The starting design is a 71-residue minibinder that lays two helices against threonylcarbamoyl-AMP synthase from Dichelobacter nodosus.

Target sequence: MNEKACWQLPQDKESVYRHIFAGGVFAYPTEAVYGLGGNPADERAVCEILRLKGRTAAKGLIMVAGNWAQCCGWVSGVSKRDQAEMMDWAGDYPTTFIVYAGEKLCAHVATADGKTAIRISQHPLIQELCALIGQPLLSTSANLSGQEPARSVAAVRQYFPDLPMVLGALGAAERPSRIIDWHSRQVIRA

Starting binder: GITEDELIKLFFQFAFPVMDSYFAFKRKVKRAAGYDNEEVNRILDAKQDELTEILLELYDELVREYREANA

Predicted structure:
């Protein structure tokens, strides 16, 4: 996909479905900053995000989902009791959990020790995107490696002039999500 | 009856798992052939493109027929 596009949901649902399905990468607003997204199972989408950011490794690449049902096969070792507790954390502030990766995940997104990062997002646009595709979406900040995350459409366009994007408002969070290693309960980022 | 929006949503909820299954197949073949095997990777990427096109063509025909039936 090499079209420059600015999509609005729900009007442009079909274009968004087709783009993600074809392995396309796009920008979209999140709780605090704009992110880059694509299908976490599609190695070509993952590699394209890494190229856009000027990186050779998937460090900092996470998944977002609208609910835990969408995460089946994408993460492992997360019981229903774990899910309930995690939702309490997520209800307090956007939280990314480091968990074991599931079998559906592209190898570039899982770490060497078999872990990955997942956020269950209450952001309405992320909810809608994940509902469209029925599974998690890749997420990483929309910026070149080592530079400030984009907080506006103009900043996204400056970094990625030709990248398709889904339009919408950032959420209310002032900072990126906190990061918690679920099994150790270590706070990696507050 | 089913609306066009509901049909489209259901189609992609069918289609994404099909592609996920192809990705799983691709990973198994890459593991068996050697992950750095450029020839195998090229063939698997070309087949990914073919499968994607087939499913999108099926989608286009399904929506067209739905619209004709409900015109």

The binder's Phe12, Ala15, Phe16 and Met19 on helix 1, and Thr52, Leu55 and Leu56 on helix 2, gather around target Phe21. Salt bridges flank this patch, including binder Lys30 to target Glu43 and binder Asp49 to target Arg44. All structures here are predictions, and every verdict on binding is computed from them rather than measured. Each mutant is made from the template, meaning the best design so far.

## Mutant 1: F16G, K30R, T52I

In the template, Phe16 rests against target Ile20, Phe21, Ile133 and Gln135, Lys30 pairs with target Glu43, and Thr52 touches target Phe21 and Ala22. The mutant scores below the template.

Arg30 keeps the salt bridge and Ile52 adds target Arg18, but Gly16 only grazes the surface. The binder shifts, and its Phe12 and Ala15 leave target Phe21. Glycine removes packing and tends to weaken helices, making it the likeliest cause, though it is not tested alone.

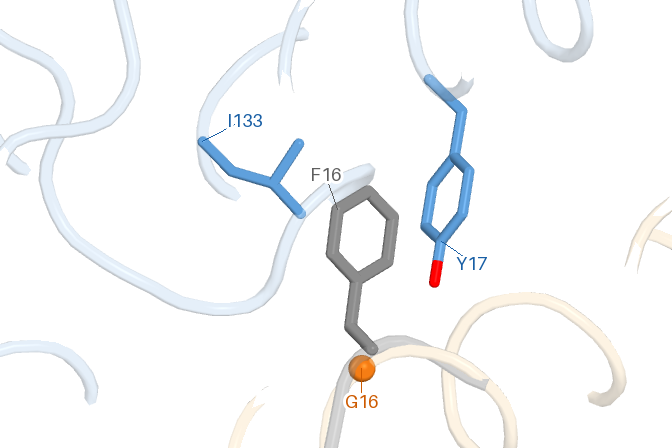
F16G near target Tyr17 and Ile133, with the old binder overlaid on the new pose, the old side chain gray, the new residue orange and the target blue. Only one of the repeated predictions is pictured each time, with dashes for its possible hydrogen bonds; the discussion ignores those that don't recur across predictions.

## Mutant 2: D60W

Asp60, on helix 2, forms a salt bridge with target Arg18 but also sits near the like-charged target Glu14. Tryptophan here is expected to hurt.

Trp60 leans on Arg18 without pairing with its charge. Farther off, binder Lys30 loses its bridge to target Glu43, and binder Gln48 its hydrogen bond to target Asp42. The added packing apparently cannot repay these polar losses.

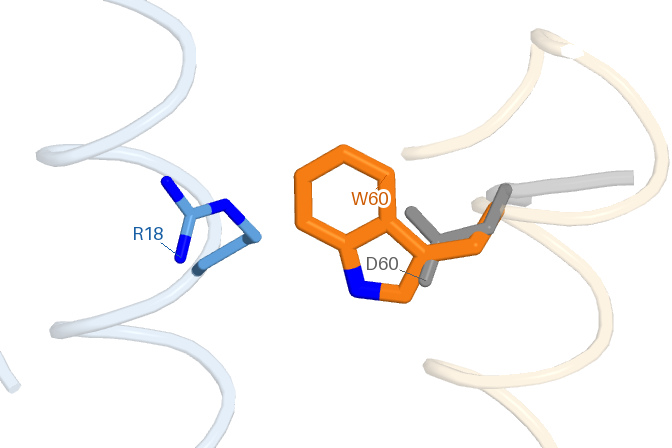
D60W beside target Arg18.

## Mutant 3: K9W, F16V, Y59R

Lys9 only brushes target Tyr17 and Ala131, Phe16 sits in the hydrophobic patch, and Tyr59 packs against and hydrogen bonds to target Glu14. This combination comes out far behind in the prediction.

The binder cannot be placed reliably, so there are no trustworthy new contacts to explain the drop or single out one mutation.

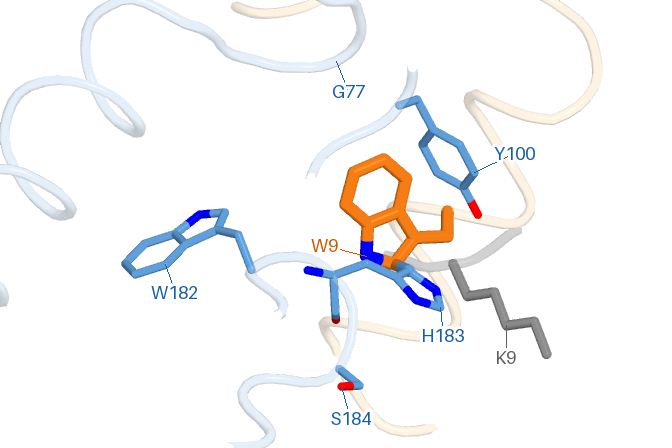
K9W with the old binder overlaid on the new pose, showing target Gly77, Tyr100, Trp182, His183 and Ser184.

## Mutant 4: F16P, R31K, Y35L

Of these binder residues, only Phe16 holds a steady contact, around target Phe21 and Ile133; Arg31 and the loop residue Tyr35 have none. The result scores below the template.

Pro16 meets target Ile133 and Gly134, and the binder slides, again taking its Phe12 and Ala15 off target Phe21. Proline lacks the backbone NH that a helix relies on, so it is the main suspect.

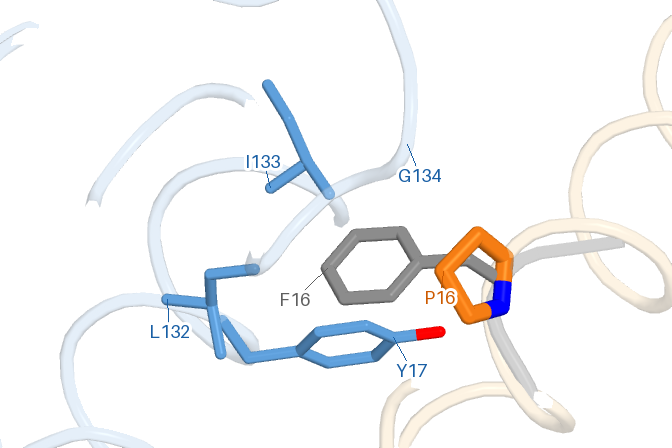
F16P near target Tyr17, Leu132, Ile133 and Gly134, with the old binder overlaid on the new pose.

## Mutant 5: F12Y, F16N, E50K

Phe12 lies against target Tyr17 and Phe21, Phe16 covers the neighboring hydrophobic surface, and Glu50 on helix 2 has no lasting partner. The mutant comes out ahead in the prediction and becomes the template, with all three mutations.

In a shifted pose, Asn16 hydrogen bonds to target Tyr17 and to the backbone of target Leu132 and Ile133. Tyr12 packs against Tyr17 and Leu132, binder Asp20 pairs with target Lys104, and binder Phe23 reaches target Phe21. A small amide can satisfy backbone groups as phenylalanine, glycine, valine and proline cannot, which may explain the gain, although Asn16 is not isolated.

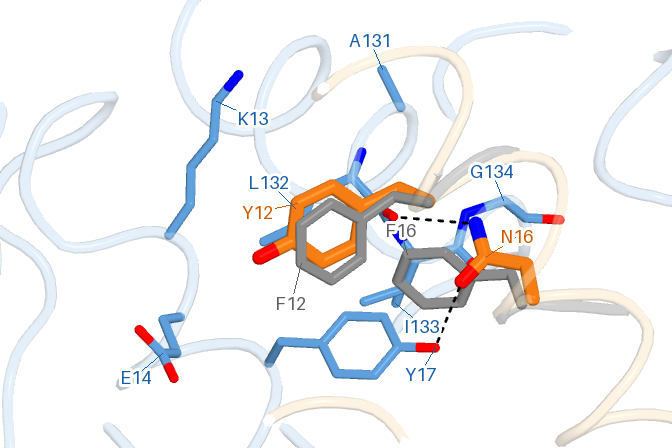
F16N and F12Y near target Tyr17, Leu132 and Ile133, with the old binder overlaid on the new pose.

## Mutant 6: Y12F, D20E, V63I

Tyr12 now touches target Tyr17 and Leu132, Asp20 bridges to target Lys104, and Val63 makes no consistent contact. Together these mutations are expected to hurt.

Phe12 keeps both neighbors and adds target Lys13, Glu20 preserves the bridge, and Ile63 stays out of the interface. The contacts offer no clear reason for the decline.

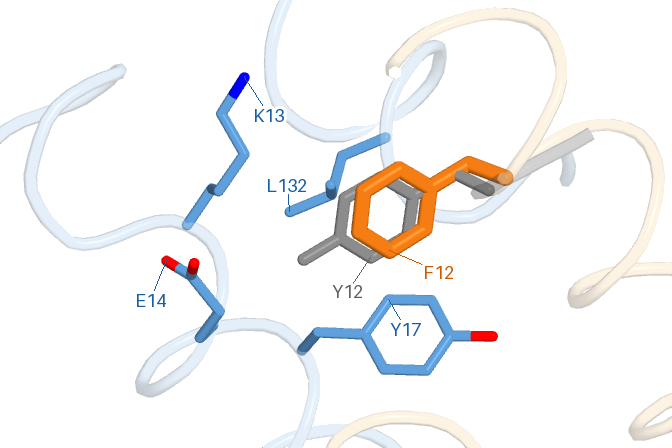
Y12F among target Lys13, Glu14, Tyr17 and Leu132.

## Mutant 7: Y12F

This time the only change is removing the hydroxyl from the ring that lies on target Tyr17 and Leu132. It scores below the template.

Phe12 retains those partners, but binder Asn16 loses its hydrogen bond to the target Ile133 backbone, and binder Asp49 and Tyr59 lose some packing. In this template, the hydroxyl may help seat the binder indirectly.

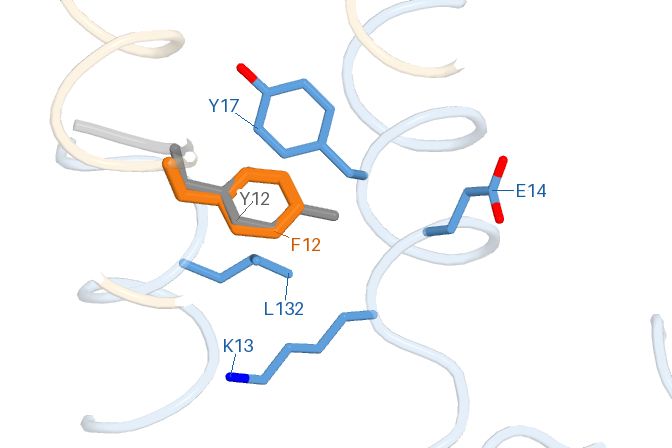
Y12F alone, with target Lys13, Glu14, Tyr17 and Leu132.

## Mutant 8: T52V

In the current pose, Thr52 on helix 2 only skims target Arg18 and Phe21. Valine comes out slightly ahead in the prediction and is carried forward.

Val52 packs against target Tyr17 and Phe21. Exchanging a hydroxyl for a methyl keeps the shape while making it nonpolar, which probably suits these aromatic neighbors.

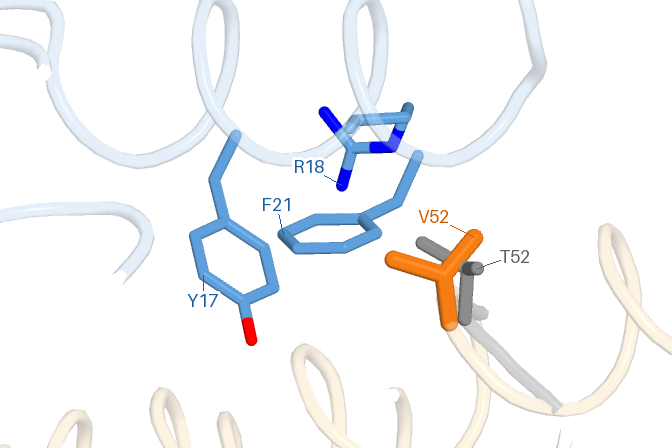
T52V beside target Tyr17, Arg18 and Phe21.

## Mutant 9: Y12F with Val52 present

In the updated template, Tyr12 contacts target Lys13, Tyr17 and Leu132. Phenylalanine scores about level with it, and Tyr12 stays.

Phe12 gives up Lys13 and keeps the other two. The hydroxyl's value thus seems to depend on context, and Val52 may steady the pose enough to make it dispensable.

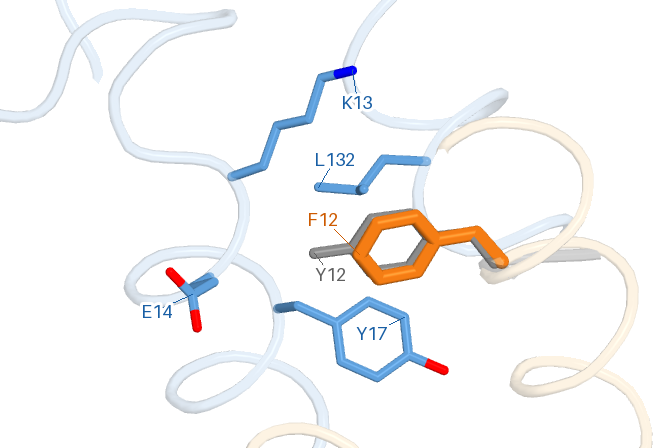
Y12F in the Val52 background, with target Lys13, Glu14, Tyr17 and Leu132.

## Mutant 10: F14Y, I54T, L58Q

Phe14 on helix 1 and Ile54 and Leu58 on helix 2 all lack regular contact with the target. The prediction hardly moves, and the template is retained.

The more polar replacements do not engage the target either, which probably explains the tolerance, even though binder Phe23 slips off target Phe21.

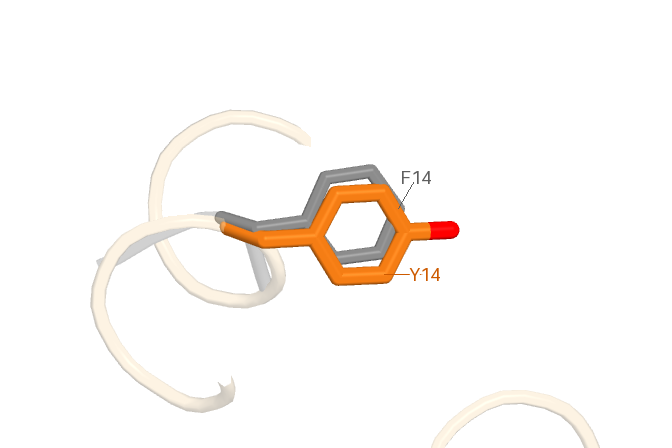
F14Y, with no target residue near enough to draw.

## Mutant 11: D20Q, R31K, Y59L

Asp20 pairs with target Lys104, Arg31 has no stable partner, and Tyr59 leans on target Glu14. This set is expected neither to help nor to hurt, so it is left behind.

Gln20 trades the salt bridge for hydrogen bonds to Lys104 and the target Gly134 backbone, while Leu59 loses touch with Glu14 and Lys31 stays free. A neutral polar side chain seems able to stand in for the charge at position 20.

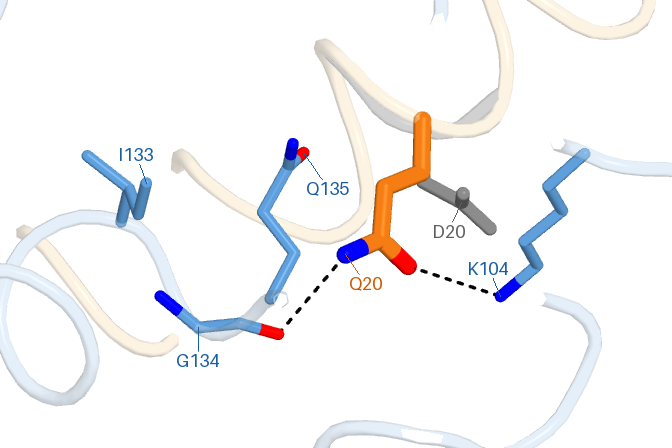
D20Q near target Lys104, Ile133, Gly134 and Gln135.

## Mutant 12: L56H

Leu56 lies across target Glu14 and Arg18. Histidine scores about the same, leaving leucine in the template.

His56 keeps that packing and hydrogen bonds to both residues. The new bonds may only repay the cost of stripping water from polar groups.

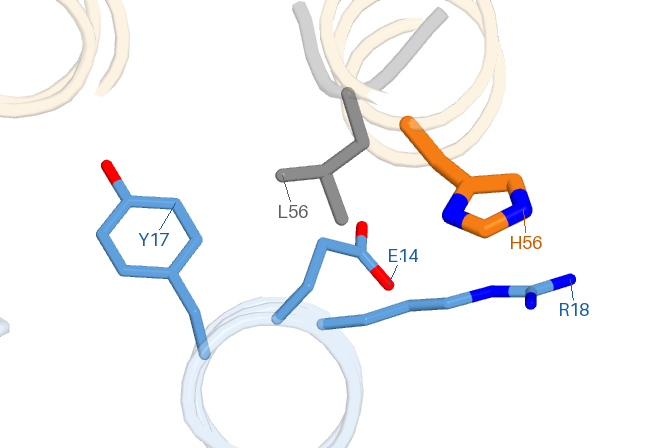
L56H with target Glu14, Tyr17 and Arg18.

## Mutant 13: F14Y, K30R, Y59L

Phe14 is outside the interface, Lys30 bridges to target Glu43, and Tyr59 touches target Glu14. The mutant roughly ties with the template in the prediction and is not kept.

Arg30 maintains the bridge, suggesting that either positive side chain serves. Neither Tyr14 nor Leu59 holds a contact, so the ring at position 59 appears to contribute little.

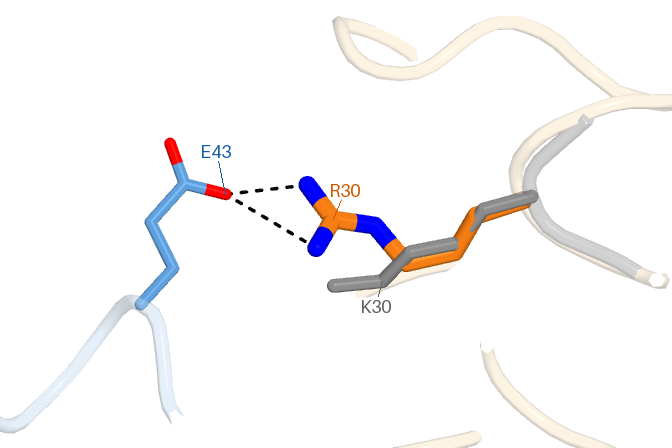
K30R beside target Glu43.

## Mutant 14: R42A, E53D, L58Q

On helix 2, Glu53 both packs against and pairs with target Arg18, while Arg42 and Leu58 have no steady partners. The computed outcome is essentially unchanged, and the template stands.

The shorter Asp53 keeps the salt bridge without the packing, so the charge is probably what matters. Ala42 and Gln58 remain unengaged, and binder Tyr35 reaches target Glu43 and Ala107 with no evident net benefit.

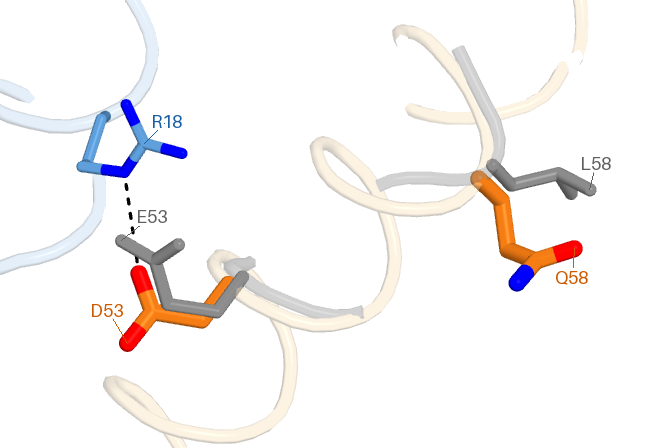
E53D and L58Q, with target Arg18.

## Mutant 15: A15I

Ala15 on helix 1 makes only glancing contact with target Tyr17. Isoleucine scores on a par with it and is not adopted.

Ile15 does pack against Tyr17, as does binder Met19. The contacts do not show why this extra coverage brings no gain.

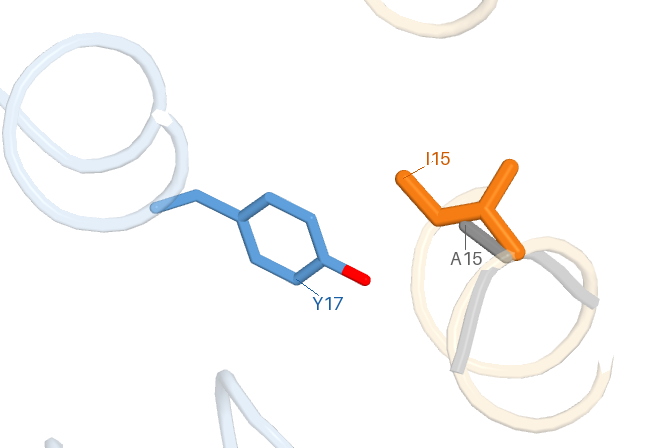
A15I beside target Tyr17.

## Mutant 16: E53D, Y59L, D60Q

Glu53 pairs with target Arg18, Tyr59 rests on target Glu14, and Asp60 holds a negative charge close to that same glutamate. The mutant scores slightly above the template, and all three mutations are kept.

Asp53 preserves the bridge, Leu59 touches Glu14, and Gln60 hydrogen bonds to it. E53D and Y59L each appeared in neutral mutants, so relief of repulsion by D60Q is a plausible, though unisolated, explanation. Tryptophan also removed this charge, but in the earlier pose, where Asp60 had a salt bridge to lose, and it made no such hydrogen bond.

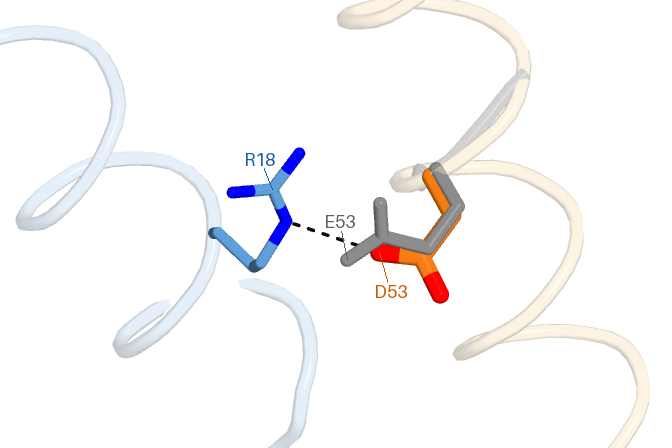
E53D beside target Arg18.

## What the target wants

Mutant 16 is the best design overall. It carries F12Y, F16N, E50K, T52V, E53D, Y59L and D60Q, scores far above the start, and has a confidently predicted interface.

Final binder: GITEDELIKLFYQFANPVMDSYFAFKRKVKRAAGYDNEEVNRILDAKQDKLVDILLELLQELVREYREANA

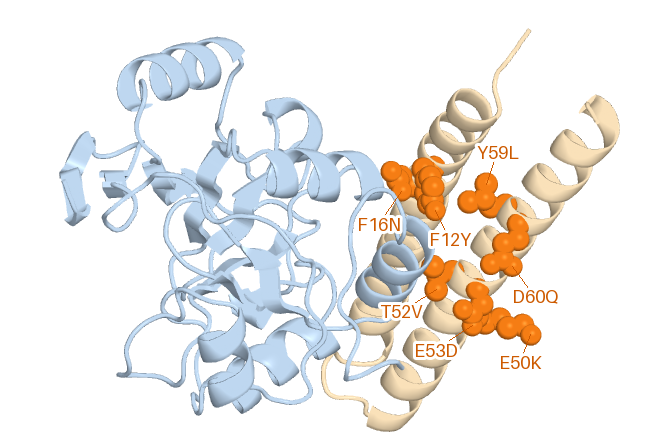
The whole final complex, with the target pale blue, the binder pale orange and side chains that differ from the start as orange spheres.

On helix 1, the predictions favor an aromatic ring at position 12 against target Tyr17 and Leu132, with tyrosine the safer choice. They pair it with asparagine at 16, bonding to target Tyr17 and the backbone of Leu132 and Ile133. Nonpolar side chains cover the target's exposed rings: binder Met19 and Phe23 on Phe21, binder Leu56 on Tyr17, and binder Val52 on both.

Around that center, the favored design mostly complements the target's charges. Binder positions 20, 49 and 53 offer acids to target Lys104, Arg44 and Arg18, respectively, though glutamine also appears acceptable at 20. Position 30 offers lysine or arginine to target Glu43, and neutral glutamines at 48 and 60 hydrogen bond to target Asp42 and Glu14.

The predictions argue against tryptophan at 60 in the starting pose, and against glycine, proline or valine at 16, although each of those three came with other mutations. Extra bulk at 15, extra hydrogen bonds at 56 and changes outside the interface are expected to offer little.